# Tuning an antibody Fv against a 3-hydroxyisobutyrate dehydrogenase-like protein

The target was a bacterial 3-hydroxyisobutyrate dehydrogenase-like NAD-binding domain-containing protein, possibly just one domain of it. The site was a patch of helices and loops rich in positive charge.

Target sequence: MISCTFLGENIVHIGDNGAGQIAKTCNQVLVSQTIAAVGEALLLAKAAGVDPANVRKALLGGFAGSRILEIHGQRMLNHDFQPGFKTKLHHKDMRIAMQTAHELGLALPGAALATQYLNALMGTGQGELDSAAIVLTQERTSDVHLNK

Starting Fv: VH: EVKLHQSGAELVNPGASVKISCKAPGYPYSYFDIEWVKQRPGHGLEWIGEINVLFGITNYNEKFKDKATFTADTSSNTAYMQLSSLTSDDSAVYYCAKDDAEYWGQGTTVTVSS VL: DIELTQSPSSMYASLGERVTITCKASQDLKKDLNWFQQKPGKSPKTLIYHASTLKDGVPSRFSGSGSGQDYSLIISSLEFEDMGIYYCLQTFNFPWTFGGGTKLELK

Here is the predicted structure of the unmutated complex.
């Protein structure tokens, strides 16, 4: 059992309206890449013959732990992609991030990679799935499946 | 179909506070945003702000920054909006919305007695 | 704040008529514009998102078009159930803002 302080108590007020939009964009850059990284880590374990569920549990206790590994990682293991947060919404947020970066002359190569996973899900008609569904693209690429 | 369930109508005195709830479907600790919207005759629809239910990140419309406070209960996927220092101008129907306002709650009527 | 100017503010139309409602933004929305319908005493019901994508379950007589600052909602052949108020909403930048509404009434 993970003993956590209730999240509703962590209300963050970010500057003016422009600052709030940027903070949301930063969140989506981080969340998308973390989802992709979690997917890869679990698939690495699976391909190597190690139980991905045990790897997730071990990693949650260390510096690699995150809410994304906790929540989205479990959804990946269960192959349950009912949203949450829909891929089509994450895809919009990453379009905004990449446009903002372009206007600023800011390189975001990791965000660009995460966007490509979201592009693939949109292109295959999977925009209504939770963005944890990024792992489905990764599974197809190497033919390694967390639910098999 | 996503169904957002809001708390019931409120009749309150001027100067009081009220707290409106919005429960979203899904598993505990789901990651999503809830938007809050005010509707009253003569003023159209106004976006009050949003909260990310999992992380608690908030964005307020500047007009409502001193009026509304968002909180959330991640285990039940429920967002809350507290309206403080109520006046007759706060009498309205309040909606929650999810997924870039693709889905809307049924609305909560707040009536501030005069 | 981004202003949305919706036209007309109200209109009368006959069954089977083609209806067009417009929404003009004060800046480029990159197609981050939704259309929704609201009937008296009811919650809003989203019809179109991302300017032109029809939400699942919405009748195909509804369509959306536009880009940049100029957007339109089209009802190809008006039905009795289509009476109500129509709004545009931009989701491009905070604060999100709404059009003033278009009340559609039977002629």
């Amino acid at each position: 059992m993970i003993s956590c302080t209730f999240l509703g108590e962590n209300i963050v007020h970010i500057g003016d309206n422009g600052a709030g939009q940027i903070a949301k964009t930063c969140n989506q850059v981080l969340v998308s890449q973390t989802i992709a990284a979690v997917g890869e880590a679990l698939l690495l374990a699976k391909a190597a013959g190690v139980d991905p569920a045990n790897v997730r549990k071990a990693l949650l206790g260390g510096f690699a732990g995150s809410r994304i590994l906790e929540i989205h990682g479990q959804r990946m293991l269960n192959h349950d992609f009912q949203p949450g947060f829909k891929t089509k919404l994450h895809h919009k947020d990453m379009r905004i991030a990449m446009q903002t970066a372009h206007e600023l002359g800011l390189a975001l190569p990791g965000a660009a990679l995460a966007t490509q996973y979201l592009n693939a899900l949109m292109g295959t008609g999977q925009g209504e799935l939770d963005s944890a569904a990024i792992v489905l693209t990764q599974e197809r690429t190497s033919d390694v499946h967390l639910n098999k | 179909e996503v169904k957002l369930h809001q708390s019931g109508a409120e009749l309150v005195n001027p100067g009081a506070s009220v707290k409106i709830s919005c429960k979203a479907p899904g598993y505990p600790y789901s990651y999503f945003d809830i938007e809050w919207v005010k509707q009253r005759p003569g003023h159209g629809l106004e976006w009050i702000g949003e909260i990310n239910v999992l992380f608690g990140i908030t964005n307020y419309n500047e007009k409502f920054k001193d009026k509304a406070t968002f909180t959330a209960d991640t285990s039940s996927n429920t967002a809350y909006m507290q309206l403080s220092s109520l006046t007759s101008d706060d009498s309205a129907v309040y909606y929650c919305a999810k997924d870039d306002a693709e889905y809307w709650g049924q609305g909560t009527t707040v009536t501030v007695s005069s | 704040d981004i202003e949305l100017t919706q036209s007309p503010s109200s209109m009368y139309a006959s069954l089977g008529e083609r209806v067009t409602i417009t929404c003009k933004a004060s800046q480029d929305l990159k197609k981050d514009l939704n259309w929704f319908q609201q009937k008296p005493g009811k919650s809003p019901k989203t019809l179109i998102y991302h300017a032109s994508t029809l939400k699942d379950g919405v009748p195909s007589r509804f369509s959306g078009s536009g880009s940049g600052q100029d957007y339109s909602l089209i009802i190809s052949s008006l039905e009795f159930e289509d009476m109500g108020i129509y709004y545009c909403l931009q989701t491009f930048n905070f604060p999100w803002t709404f059009g003033g509404g278009t009340k559609l009434e039977l002629k």

Structures and effects on binding were all computed; none came from an experiment. Numbering is sequential along each chain, and residues without a heavy-chain or light-chain label are the target's.

Initially, the Fv's acidic side chains paired with Lys24, Lys86, Lys88, Lys92 and Arg95, while heavy-chain Tyr31 lay against Gln28 and Phe85. Each trial edited the best design so far, the incumbent.

## Trial 1

When light-chain T91E/F92N/F94N went into the binder, predicted affinity fell. In CDR-L3, light-chain Glu91 traded hydrogen bonds to Lys92 for a salt bridge, but the asparagines made little contact, and light-chain Asp32 stopped packing on Lys92. The new charge pair apparently could not repay the lost packing, including that on Gln21.

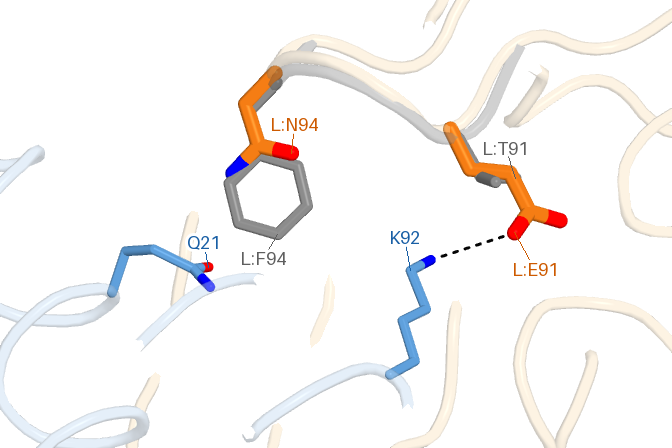
Light-chain F94N and T91E beside Gln21 and Lys92, with old side chains gray, new ones orange and target residues blue. Throughout, dashed lines are the polar contacts of just the one model drawn; the discussion ignores those that don't recur across predictions.

## Trial 2

The heavy-chain Y31R/F32V/D99N variant was predicted to engage the target far less strongly than the incumbent. No reliable pose emerged. The edits removed a tyrosine that hydrogen-bonded to Asn27 and Gln28, shrank its neighbor, and neutralized CDR-H3's partner for Lys86. Any of these could have contributed.

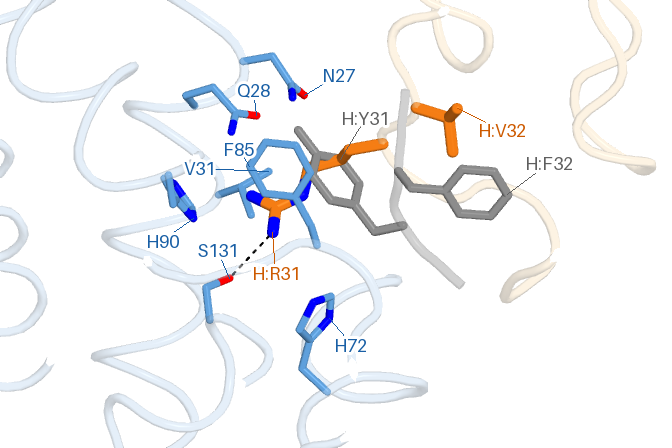
Heavy-chain Y31R and F32V with Asn27, Gln28 and Phe85.

## Trial 3

The short version for light-chain F94Y/P95T: likely no change in binding. Light-chain Tyr94 packed more widely and hydrogen-bonded to Asp93, while light-chain Thr95 only grazed Gln21. However, the pose shifted and light-chain Tyr49 lost Lys88, so gains and losses may have cancelled.

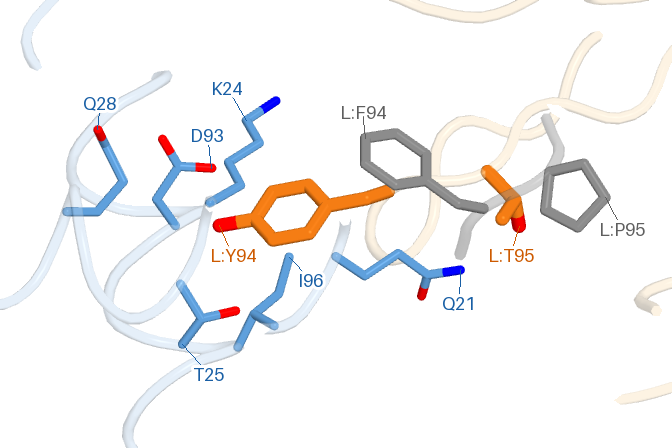
Light-chain F94Y and P95T with Gln21, Lys24, Asp93 and Ile96.

## Trial 4

Heavy-chain N59D with light-chain D32T was computed to be unfavorable for binding. Heavy-chain Asp59 still rested on Gly20, its charge finding no partner. Light-chain Thr32 kept the CDR-L1 packing on Lys92 but lost the Arg95 salt bridge, a plausible cost on such a basic surface.

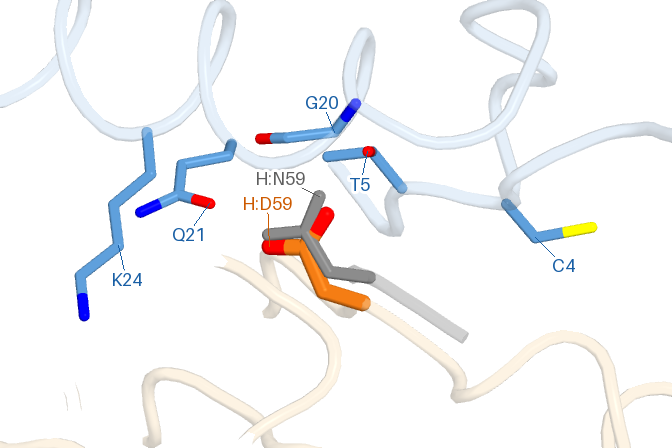
Heavy-chain N59D near Gly20, Gln21 and Lys24.

## Trial 5

Upon heavy-chain Y29M/Y31R/T58M, the modelled complex formed about as readily. Heavy-chain Arg31 gave up the tyrosine's contacts and sat near like-charged Arg75, while the methionines contributed little contact. The pose shifted and heavy-chain Phe55 reached Val31, perhaps compensating. So Y31R alone probably did not explain trial 2.

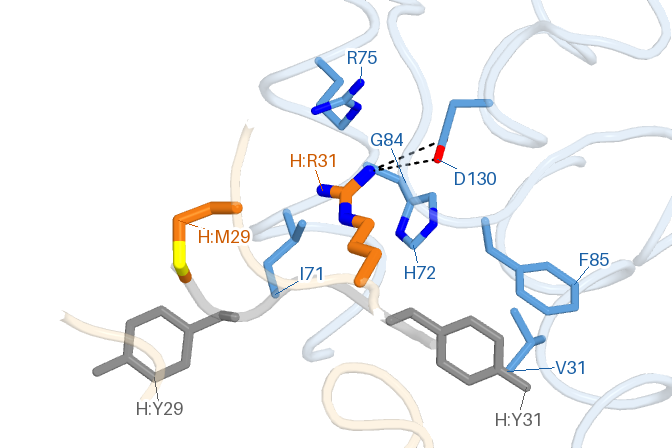
Heavy-chain Y31R and Y29M with Ile71, Arg75 and Gly84.

## Trial 6

Note: heavy-chain T58I with light-chain K30Q was expected to strengthen the complex. Light-chain Lys30 had only brushed Arg95 and Gln99; glutamine hydrogen-bonded to both and removed a positive charge beside the arginine. Heavy-chain position 58 made no consistent contact either way, so the glutamine looked the likelier cause, though it was not isolated. Both edits entered the incumbent.

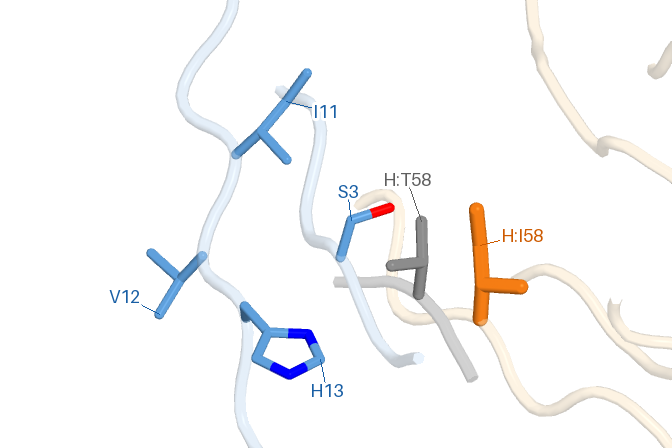
Heavy-chain T58I near Ile11, Val12 and His13.

## Trial 7

When heavy-chain N59G and light-chain S52T/F92L went in, predicted affinity rose. Light-chain Phe92 had only skimmed the target, whereas leucine packed on Ile96 and made a backbone hydrogen bond to Gln21. Heavy-chain Gly59 touched Gly20 less, perhaps making room: light-chain Phe94 now packed there, leaving Lys24, and heavy-chain Ile57 gained Ala23. Light-chain Thr52 made no lasting contact. All three edits were carried forward.

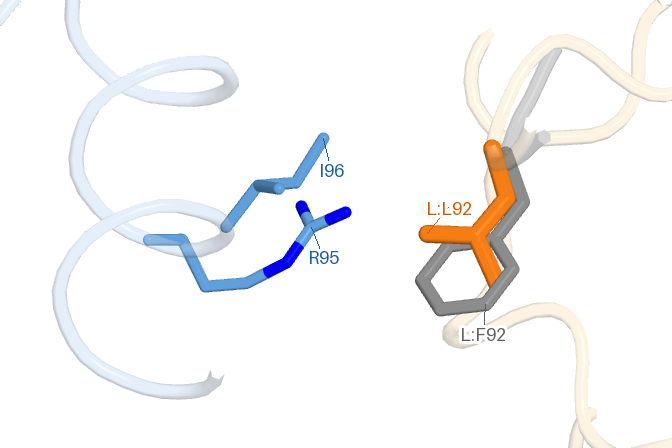
Light-chain F92L beside Arg95 and Ile96.

## Trial 8

The heavy-chain Y31N/I58F variant engaged the target about as strongly as the incumbent in the model. Heavy-chain Asn31 lost Gln28, Val31 and His72 but kept the packing and backbone-to-backbone hydrogen bond with Phe85, which may have mattered more. Heavy-chain Ile58, by now packed on Ile11, gave way to a phenylalanine that merely grazed Gly20.

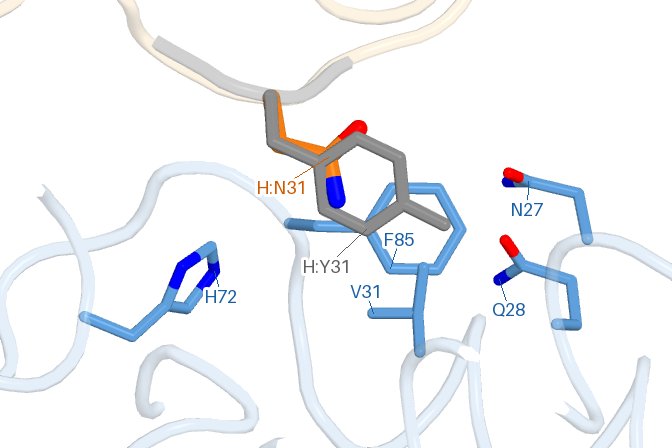
Heavy-chain Y31N with Gln28, Val31, His72 and Phe85.

## Trial 9

The short version for light-chain Q30K/L92F/N93T: likely worse binding. The two reversions erased the hydrogen bonds to Arg95, Gln99 and Gln21 and loosened the packing on Ile96, probably explaining the drop. Light-chain position 93 stayed marginal.

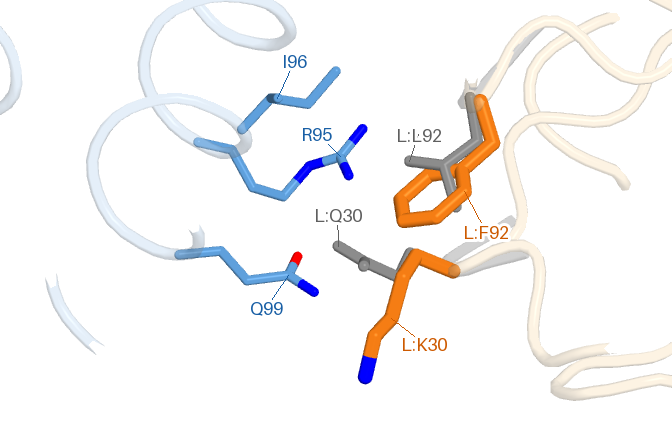
Light-chain L92F and Q30K with Arg95, Ile96 and Gln99.

## Trial 10

Heavy-chain Y31N with light-chain Q30K/F94Y was predicted to be neutral for binding. Heavy-chain Asn31 again held Phe85, and light-chain Lys30 again lost its position's hydrogen bonds. Light-chain Tyr94 added packing on Asn17 and heavy-chain Glu102 gained a Lys86 salt bridge, possibly offsetting that. Light-chain Gln30 therefore seemed dispensable in this combination.

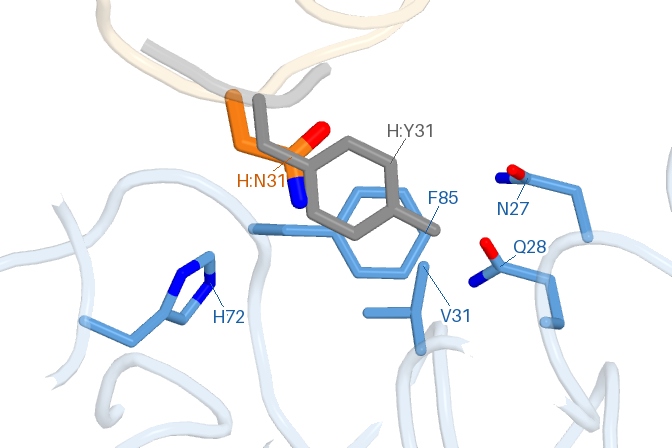
Heavy-chain Y31N near Asn27, Gln28 and Phe85.

## Trial 11

Upon heavy-chain F32Y with light-chain L92E, the complex was predicted to form about as readily. Light-chain Glu92 kept the backbone bond to Gln21 and exchanged Ile96 packing for an Arg95 salt bridge, while light-chain Gln30 lost its hydrogen bond to that arginine. It looked like an even trade. Heavy-chain position 32 stayed peripheral.

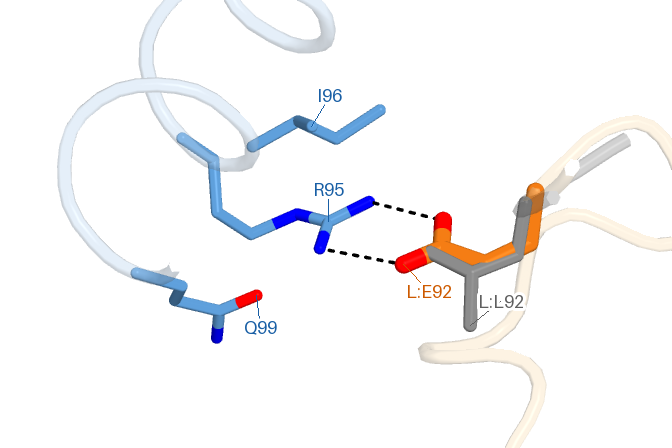
Light-chain L92E with Arg95, Ile96 and Gln99.

## Trial 12

Note: heavy-chain G59N with light-chain Q30G/L92F was expected to weaken the complex. Light-chain Gly30 had no side chain to bond with Arg95 or Gln99, and light-chain Phe92 again sat loosely. Heavy-chain Asn59 reclaimed Gly20 as light-chain Phe94 lost it, consistent with competition for space. A new heavy-chain Tyr60 backbone bond to Asn17 apparently fell short of compensating.

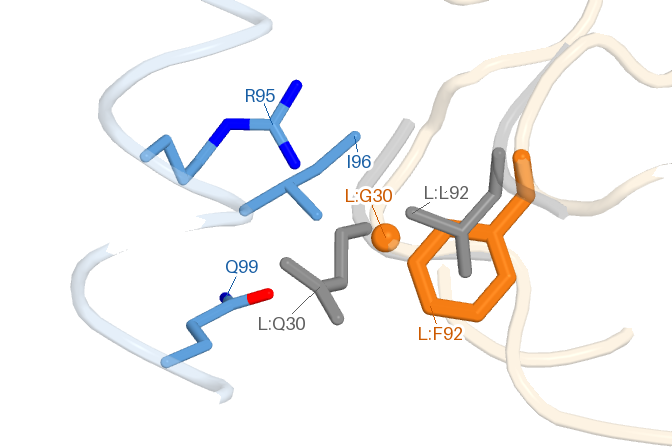
Light-chain L92F and Q30G facing Arg95, Ile96 and Gln99.

## Trial 13

When heavy-chain F32T and light-chain L92Y went in, computed affinity fell. Light-chain Tyr92 hydrogen-bonded to Gln99 but surrendered Gln21 and Ile96, suggesting that rings fit this spot poorly. Heavy-chain Thr32 lost touch with the target, and neighboring heavy-chain Tyr31 slipped off Val31.

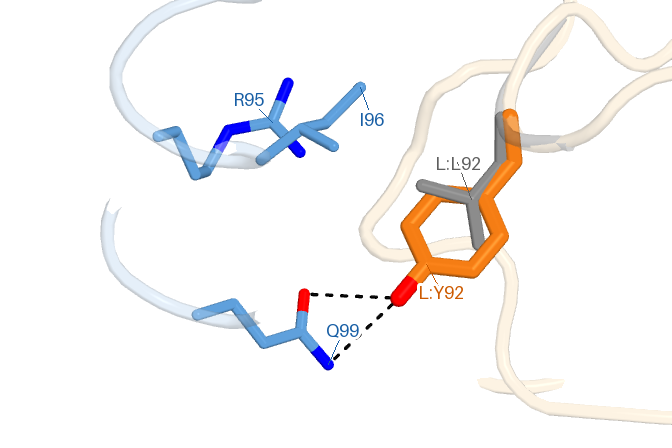
Light-chain L92Y near Arg95, Ile96 and Gln99.

## Trial 14

The heavy-chain F32T/F55S/Y103E variant was predicted to engage the target about as strongly as the incumbent. Heavy-chain Ser55 lost the ring's packing on Val31 and Arg67, and heavy-chain Glu103 lost the hydrogen bond to Lys86. Heavy-chain Tyr29 gained Ile71, but the contacts did not fully explain this tolerance. F32T recurred without a net penalty, pointing toward L92Y in trial 13.

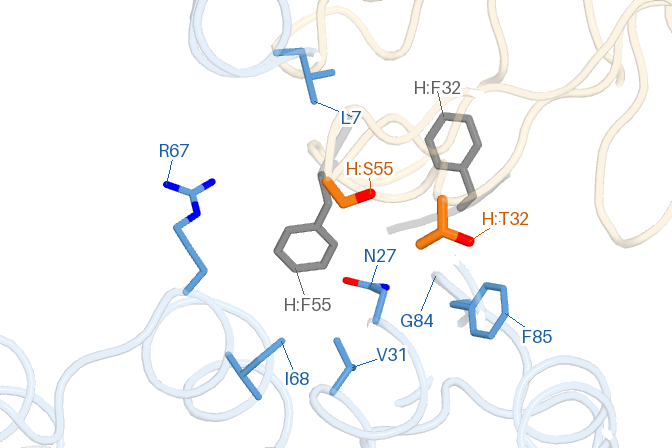
Heavy-chain F55S and F32T with Val31, Arg67 and Phe85.

## Trial 15

The short version for heavy-chain D33N/Y103G: likely no change in binding. The Lys24 salt bridge from heavy-chain Asp33 disappeared, as did the tyrosine's bond to Lys86. Both lysines had other acidic partners, heavy-chain Glu50 and Asp99, which may have cushioned the losses.

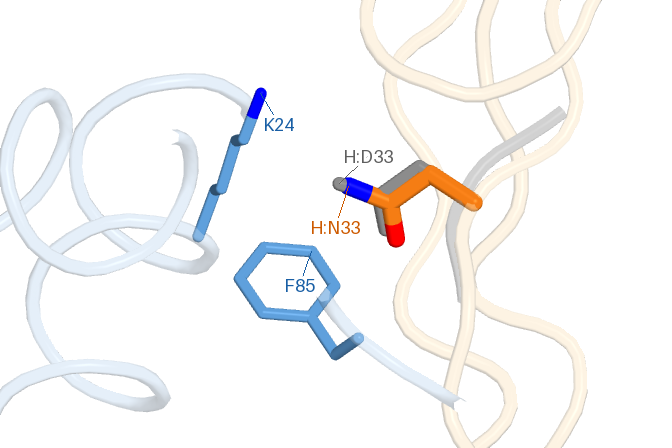
Heavy-chain D33N beside Lys24 and Phe85.

## Trial 16

Heavy-chain L54F with light-chain D32Y/L92A was unfavorable for predicted binding. Heavy-chain position 54 switched its packing from Ile71 to Arg67. Light-chain Tyr32 lay against Lys92 and Arg95 without a salt bridge, echoing trial 4. Light-chain Ala92, probably too short, hardly reached Ile96 and lost the Gln21 bond.

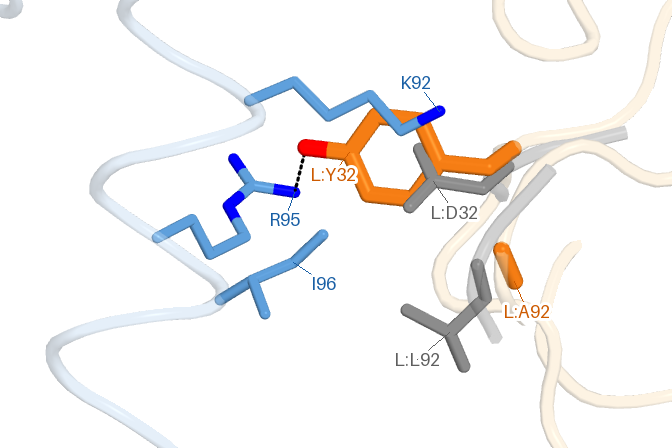
Light-chain D32Y and L92A with Lys92, Arg95 and Ile96.

## The overall best

The trial 7 design finished on top, carrying heavy-chain T58I/N59G and light-chain K30Q/S52T/F92L. It was predicted to bind far better than the start, with a confidently modelled interface.

Final Fv: VH: EVKLHQSGAELVNPGASVKISCKAPGYPYSYFDIEWVKQRPGHGLEWIGEINVLFGIIGYNEKFKDKATFTADTSSNTAYMQLSSLTSDDSAVYYCAKDDAEYWGQGTTVTVSS VL: DIELTQSPSSMYASLGERVTITCKASQDLQKDLNWFQQKPGKSPKTLIYHATTLKDGVPSRFSGSGSGQDYSLIISSLEFEDMGIYYCLQTLNFPWTFGGGTKLELK

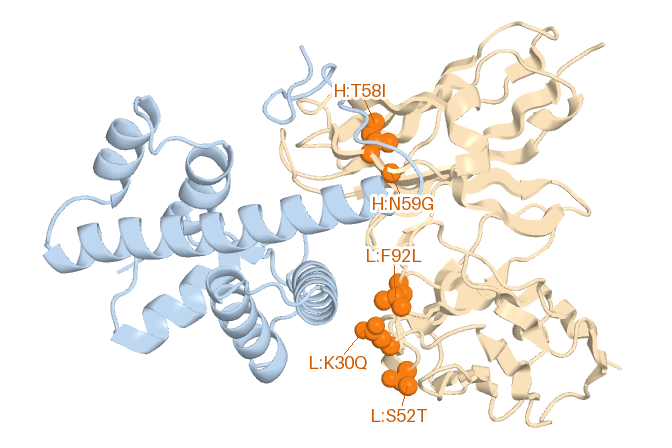
The final complex, with the target pale blue, the binder pale orange and side chains that differ from the start as orange spheres.

## What this target wants

The predictions favored acidic side chains facing the basic patch: heavy-chain Glu50 at Lys24, heavy-chain Asp99, Asp100 and Glu102 at Lys86, Lys92 and Lys88, and light-chain Asp32 at Arg95. Heavy-chain Asp33 seemed more expendable.

In the light chain, they favored leucine at 92 against Ile96, with glutamate comparable; both kept the backbone bond to Gln21. They also favored glutamine at 30, threonine at 91 and an aromatic ring at 94. In the heavy chain, glycine at 59 appeared to leave useful room near Gly20, and tyrosine or asparagine at 31 held Phe85.

The changes to avoid, by these predictions, were removing the charge of light-chain Asp32, putting a ring or alanine at light-chain 92, and altering heavy-chain 31, 32 and 99 together. Every trial combined edits, so these single-position preferences remain inferences.